The target was the beta subunit of a bacterial sulfite reductase, an enzyme that reduces sulfite to sulfide. The binding site combined a short helical stretch, the face of several strands and the loops around them. The binder was a nanobody, with the usual three variable loops, CDR1 to CDR3.

Target sequence: MSKIEPLLAKHELSSEGIVIRMTGCPNGCARSYLAEIGFVGTAYGRYNVHIGGDRQGLRLNKIWKENLDEASILNEVDELFHQFKLKRVGSESFGDFAFRTYFN

Starting nanobody: QVQLVESGGGSVQAGGSLRLSCAASGQTSSIDIYGWFRQAPGKEREGVAALITADGEPYYADSVKGRFTVSLDNAKNTVYLQMNSLKPEDTALYYCAAYSILRGGGGSSRVLSYWGQGTQVTVSA

In silico complex, binder last:
Amino acid sequence: MSKIEPLLAKHELSSEGIVIRMTGCPNGCARSYLAEIGFVGTAYGRYNVHIGGDRQGLRLNKIWKENLDEASILNEVDELFHQFKLKRVGSESFGDFAFRTYFN
Amino acid sequence: QVQLVESGGGSVQAGGSLRLSCAASGQTSSIDIYGWFRQAPGKEREGVAALITADGEPYYADSVKGRFTVSLDNAKNTVYLQMNSLKPEDTALYYCAAYSILRGGGGSSRVLSYWGQGTQVTVSA
């Protein structure tokens, strides 16, 4: 989580209010499945990355990449933010951008 | 297998109230999230409310906050949507949804979704 903040700043997204959640808890932390970006632990230091949830917590995100370590996560998130800035339509949220771009 | 049956829809005048019910049956202990969605004619389906079963945390669309309340009765496996101060723009077919998060060995996971057939809500001016 704390290493995501510099990436937000790098892409001038710190004030965008992107909903990001992380959990190592497979059964009790369903809120990460409602985030615009969710990280769901699979093993020590390994996470599935989910994107495409809406800002209000009403659309479930979908698996984007599986079983990534921290370095790979940061690279993927960096690229996602770059694409969001480049291809964003209007004022759509990051989650709506991701849903439109990668799952349609 | 989970089955969802909505009820409680009907016609009311603006300012009125309705309570929708969604009775869940089958393997309901596996459900992690309940959701309410609606679809008006000619519009895309939109989320209205959601509830995390583990702690009862609710989520609402901005258009319904302060007017609608989602709740769960675990003993009856029934989720409710209390709709107050109804407006004509709330007119839609309302759907209940349930999501089970299945986590496989080696870190794989799937989300199973279940949907009801919907119950009509009509709000006249």

Numbering runs sequentially along each chain and follows no antibody scheme. The target's helix presented A30, R31, Y33 and L34, its strands V40, T42, N48, H50 and I63, and its loops P26, N27, Q56, G57, L58 and L60.

Every structure and binding outcome here was predicted by a model, and none was measured in the lab. At each step, a script mutated the best nanobody so far, the incumbent, and the variant was compared with it.

## Step 1: Y99M+R103Y+S109I

All three mutations fell in CDR3. The binder's Y99 had rested against target L60 and its R103 against Y33, while S109 grazed target Y33, H50 and I63. The predicted outcome was a steep decline in binding. The model could not place the variant reliably, leaving no contacts to interpret and no way to apportion blame.

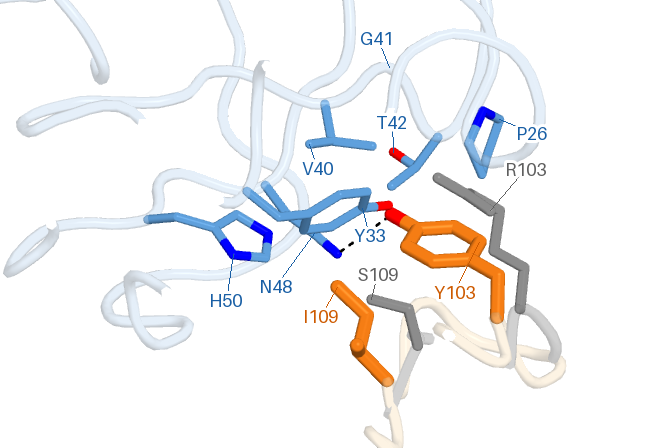
R103Y and S109I near target Y33, N48 and H50, with old side chains in gray, new ones in orange and target residues in blue. Only one of the repeated predictions is pictured each time, with dashes for its possible hydrogen bonds; only those that persist from model to model count as bonds in the text.

## Step 2: Y59R

In CDR2, Y59 had leaned on target L34 and G57. In silico, Y59R left affinity about the same. Arginine kept those contacts but brought its positive charge near target R31, and the binder's D62 lost its backbone hydrogen bond to target Q56. New contact between binder R103 and target N27 may have compensated.

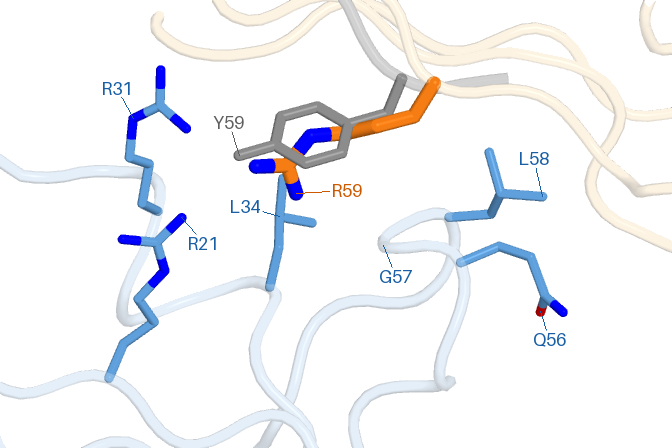
Y59R with target R31, L34 and G57.

## Step 3: Y99S

This mutation alone replaced the ring that lay against target L60. The computed verdict was greatly reduced binding. Serine hardly reached the leucine, suggesting that the bulky tyrosine was needed to cover this hydrophobic spot, and perhaps to brace CDR3.

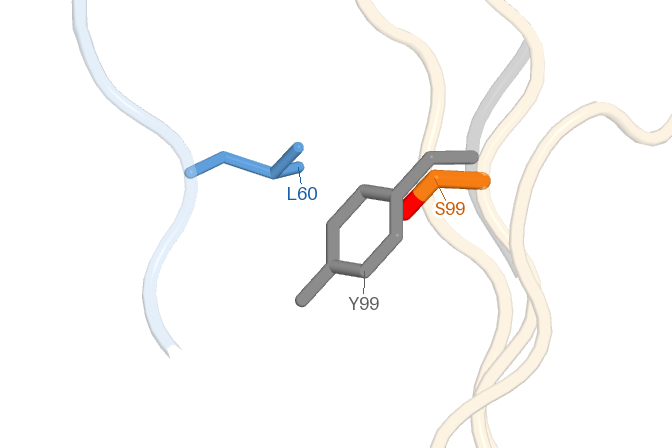
Y99S beside target L60.

## Step 4: S109T

The binder's S109 had only brushed target Y33, H50 and I63. S109T was expected to leave binding much as it was. Threonine made similarly faint contact with Y33, N48 and H50, probably because an extra methyl group adds little reach.

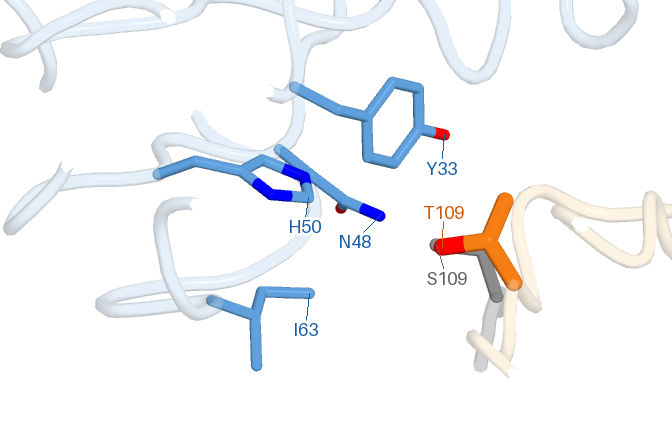
S109T among target Y33, N48, H50 and I63.

## Step 5: S109E

The same loosely engaged serine became glutamate. Predicted binding was better than the incumbent's, and S109E was carried forward. Glutamate hydrogen-bonded to target Y33, N48 and H50 and nestled against Y33 and V40. Its longer side chain apparently delivered a carboxylate, a good hydrogen-bond acceptor, to donors that serine had left largely unused.

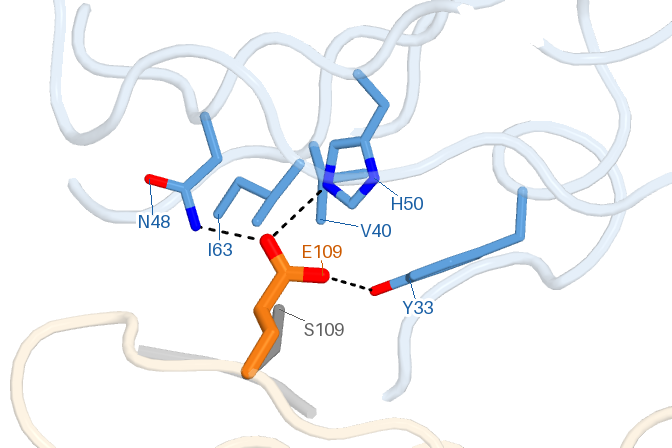
S109E among target Y33, V40, N48 and H50.

## Step 6: D32F+Y59H

In CDR1, D32 had skimmed target A30. The binder's Y59 lay against target L34 and G57 and, in this incumbent, hydrogen-bonded to R31. The pair left the modelled complex about as stable as before.

Phenylalanine settled against target A30 and Y33, and histidine hydrogen-bonded to the backbone of Q56 and G57. However, binder E109 lost its hold on target N48 and V40, so gains and losses may have cancelled.

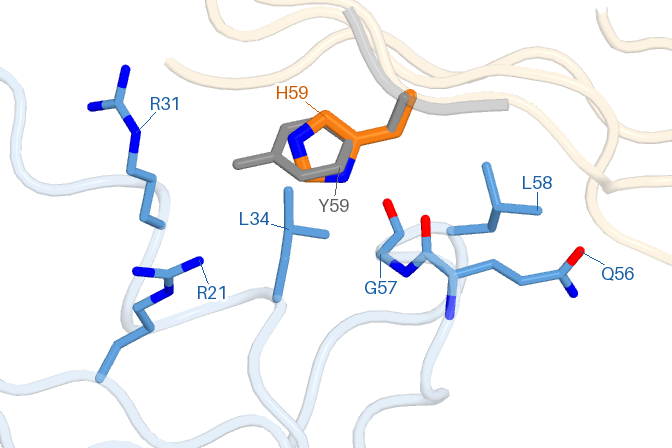
Y59H with target R31, L34, Q56 and G57.

## Step 7: I101W

The CDR3 residue I101 had sat against target A30 and Y33. With tryptophan there, the prediction was essentially no change, and the incumbent stayed. The larger side chain spanned target Y33 and L60, but binder E109 no longer fitted closely against Y33 and V40. It looked like a trade of one contact surface for another.

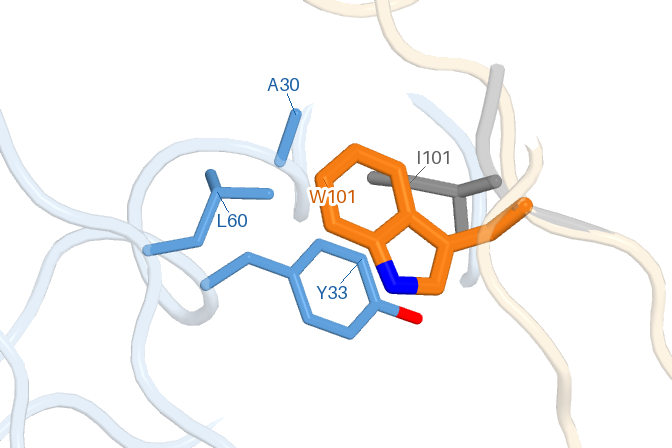
I101W with target A30, Y33 and L60.

## Step 8: D32E+I33V+E109L

The binder's D32 had grazed target A30, I33 had covered A30 and L34, and E109 had hydrogen-bonded to Y33, N48 and H50. In silico, the three mutations lowered affinity sharply.

E32 remained marginal, and the shorter V33 scarcely reached A30. L109 touched Y33 and H50, but its side chain cannot form hydrogen bonds. Both the lost polar network and the thinner helix contact plausibly contributed.

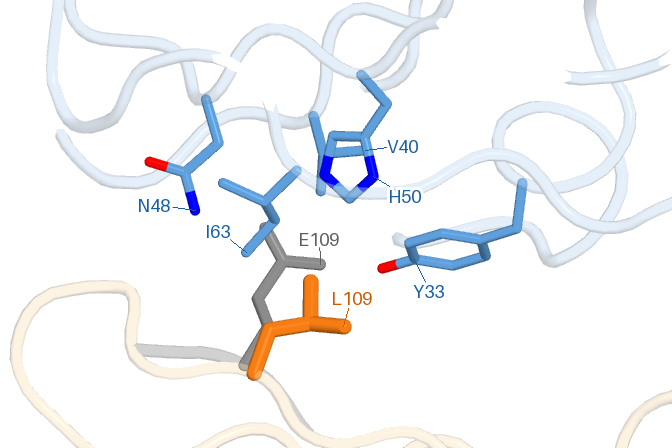
E109L among target Y33, N48 and H50.

## Step 9: R103G+E109S

Here binder R103 had hydrogen-bonded to the backbone of target G41, and E109 to Y33, N48 and H50. The model's verdict was reduced binding. Glycine made no lasting contact, and serine held on to Y33 alone. A new hydrogen bond from binder S108 to target E66 evidently did not make up for shortening both side chains.

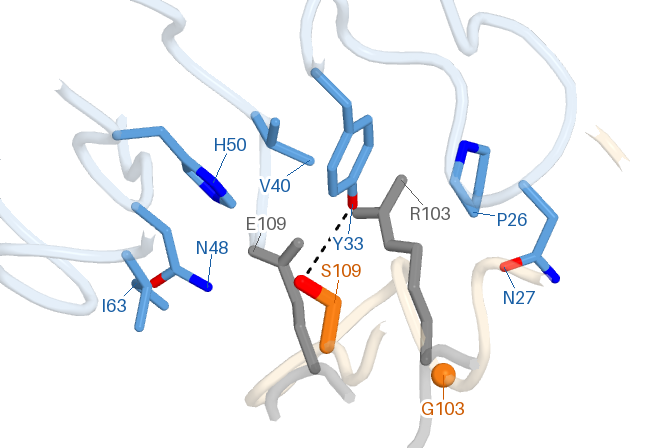
R103G and E109S with target P26, Y33, N48 and H50.

## Step 10: Y59K+R103L+G107K

Binder Y59 had engaged target R31, L34 and G57, R103 had bonded to the G41 backbone, and G107 had used its own backbone to bond to N48. The combination was expected to weaken binding.

K59 retained only G57, L103 lay against P26 and N27, and K107 was left at the fringe of N48. Each position gave up hydrogen bonding, a likely cost that could not be assigned to any one mutation.

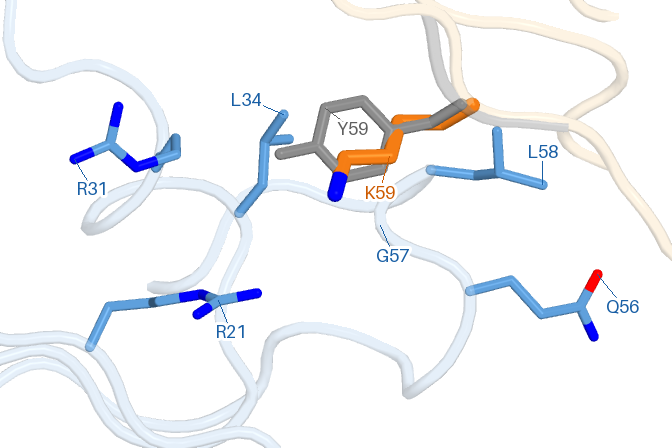
Y59K with target R31, L34 and G57.

## Step 11: Y59N+I101W

Again, binder Y59 had met target R31, L34 and G57, while I101 had covered A30 and Y33. Predicted binding surpassed the incumbent's, and both mutations were kept.

Asparagine hydrogen-bonded to the backbone of target G57, and tryptophan bridged Y33 and L60. Since I101W alone had been neutral, the gain probably came from Y59N or from the pairing. A compact amide may suit the exposed backbone of a glycine-containing loop.

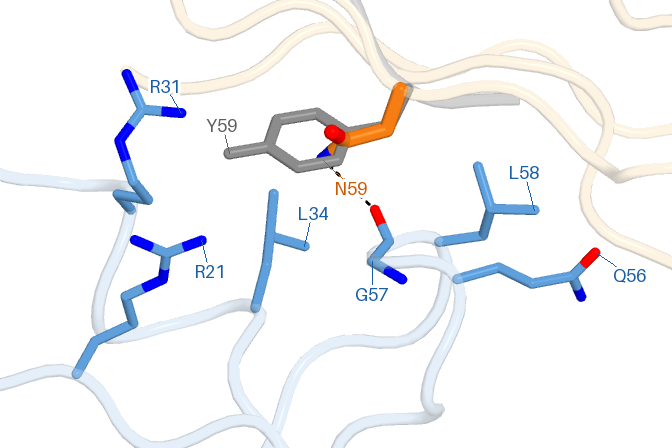
Y59N with target L34, Q56 and G57.

## Step 12: Y99R+V111A

Both CDR3 residues had faced target L60, Y99 closely and V111 only lightly. The mutations were predicted to destabilize the complex severely, and no dependable binding arrangement emerged. This fitted a need for tyrosine at binder position 99, although V111A may have contributed.

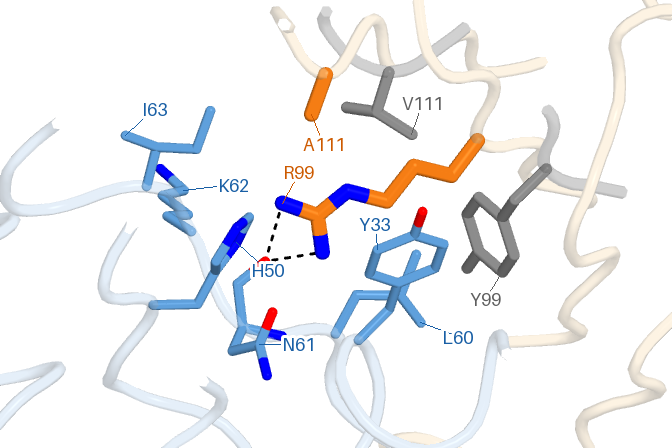
Y99R and V111A near target Y33, L60 and I63.

## Step 13: W101Y+R103E+V111L

Binder W101 had spanned target Y33 and L60, and V111 had brushed L60. In this incumbent, R103 hydrogen-bonded to target Y33 and the P26 backbone. The computed outcome was a decline in binding.

Y101 reached only Y33, though L111 now met L60. E103 still touched P26 but lost the hydrogen bonds, consistent with a carboxylate being unable to donate to a backbone carbonyl. The mutations' separate effects remained unresolved.

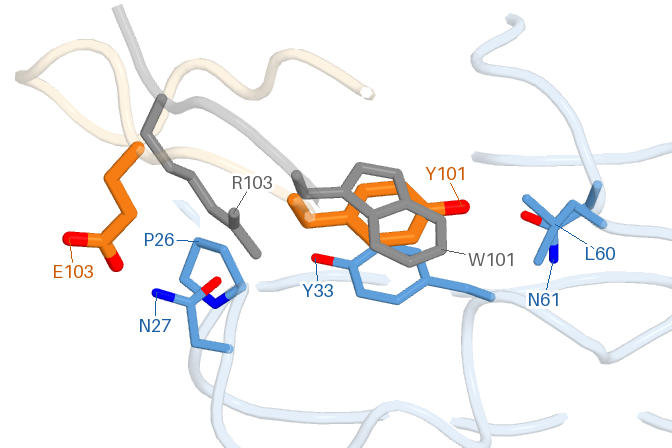
W101Y and R103E with target P26, Y33 and L60.

## Step 14: I52E+A54H

In CDR2, I52 had pressed against target R31 and L34, and A54 had skirted G28. In silico, the pair lowered affinity.

E52 formed a salt bridge with target R31 and hydrogen bonds to the A30 and R31 backbone, while H54 found no steady partner. But the contact with L34 went, as did binder D55's salt bridge to R31. Glutamate may simply have displaced an existing charge pair while sacrificing hydrophobic contact.

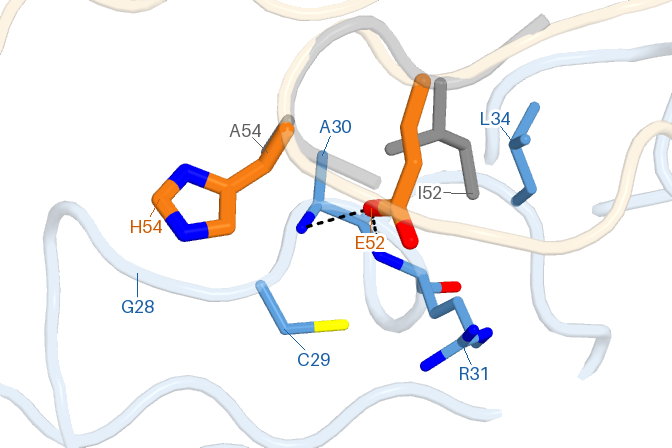
I52E and A54H near target G28, A30, R31 and L34.

## Step 15: D32E+T53V+D55A

Binder D32 had grazed target N27 and A30, T53 had no stable target contact, and D55 had formed a salt bridge with R31. The predicted verdict was improved binding, and all three mutations joined the incumbent.

E32 only skimmed target A30 and Y33, V53 stayed off the target, and A55 gave up the salt bridge. These contacts did not explain the gain. Binder E57 still paired with R31, which may have made D55 dispensable.

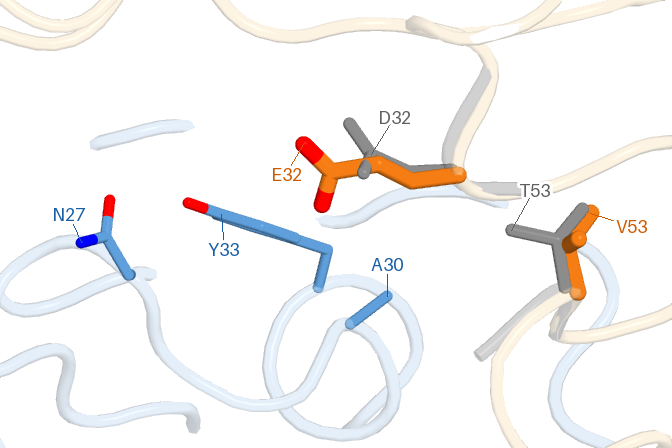
D32E and T53V with target N27, A30 and Y33.

## Step 16: I52W

The binder's I52 had fitted against target R31 and L34. I52W was expected to weaken binding drastically, and the model found no convincing placement for the nanobody. The space beside the helix was probably too tight for tryptophan.

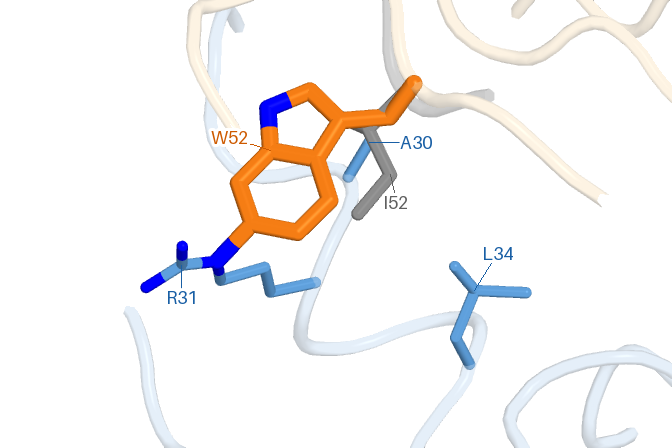
I52W beside target A30, R31 and L34.

## Step 17: N59K+G107N

Binder N59 had hydrogen-bonded to the backbone of target G57, and the backbone of G107 to target N48. Modelled binding was worse than the incumbent's.

N107 preserved its backbone bond and added contact with target T42 and N67. K59 lost its hydrogen bond and brought positive charge near target R21. That made lysine a plausible culprit, though it was not tested alone, and binder E109 also sat less snugly against target H50.

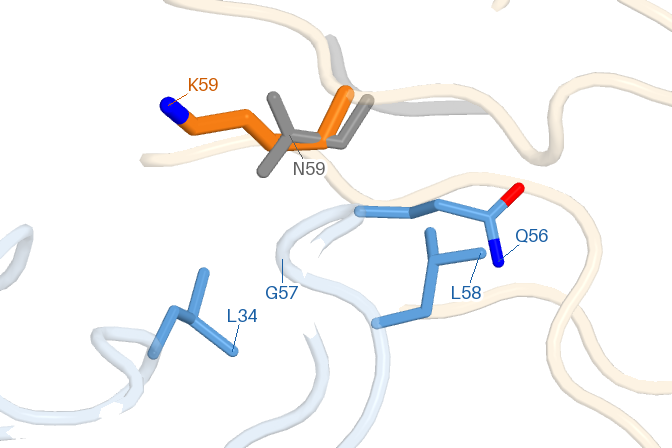
N59K with target L34, Q56, G57 and L58.

## Step 18: N59Y+E109T

Binder N59 had bonded to the target's G57 backbone, and E109 to Y33, N48 and H50. The pair was predicted to destabilize the complex greatly.

Tyrosine regained contact with target L34 but lacked the backbone bond, and threonine made only glancing contact with Y33 and N48. Losing hydrogen bonds at both sites probably drove the decline.

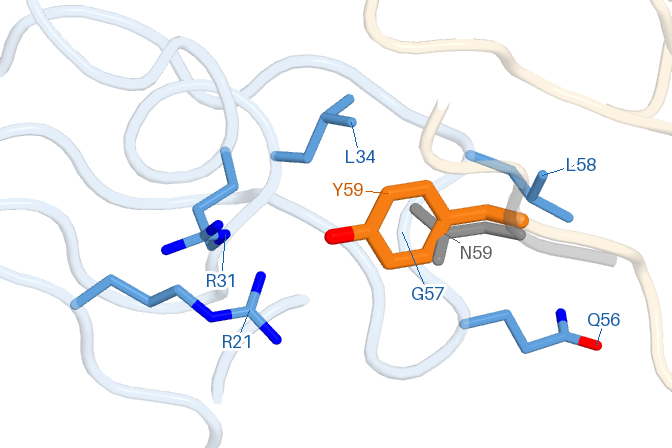
N59Y with target R31, L34 and G57.

## The best design

The incumbent from step 15 was the best overall, carrying D32E+T53V+D55A+Y59N+I101W+S109E. Its predicted binding was far better than the starting nanobody's, and its interface was modelled with confidence.

Final nanobody: QVQLVESGGGSVQAGGSLRLSCAASGQTSSIEIYGWFRQAPGKEREGVAALIVAAGEPNYADSVKGRFTVSLDNAKNTVYLQMNSLKPEDTALYYCAAYSWLRGGGGSERVLSYWGQGTQVTVSA

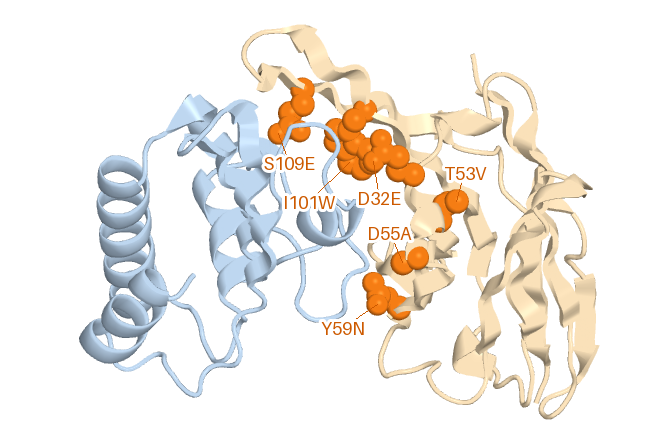
The whole final complex, with the target in pale blue, the binder in pale orange and side chains that differ from the start as orange spheres.

## What this target wants

The predictions favored a long hydrogen-bond acceptor at binder position 109, where glutamate reached target Y33, N48 and H50. S109E was the only mutation to improve predicted binding on its own. Serine and threonine appeared too short, and the hydrophobic replacements, tried only in combinations, fared badly.

Around target L60, the model preferred aromatic bulk. Every variant lacking binder Y99 was predicted to bind far worse. W101 extended the coverage to target Y33, although it was neutral alone.

Against the helix, the predictions favored medium-sized hydrophobic side chains, with binder I33 and I52 flanking target L34 and E57 supplying a salt bridge to R31. Tryptophan at position 52 was strongly disfavored, and extra acidic partners for R31 brought no evident benefit.

At the edges, the preferred design used hydrogen bonds involving backbone atoms: binder N59 to target G57, D62 to Q56, R103 to P26 and G107 to N48. Every variant that replaced R103 or put lysine at position 59 ranked lower, always alongside other mutations, so the predictions argued more tentatively for avoiding those changes.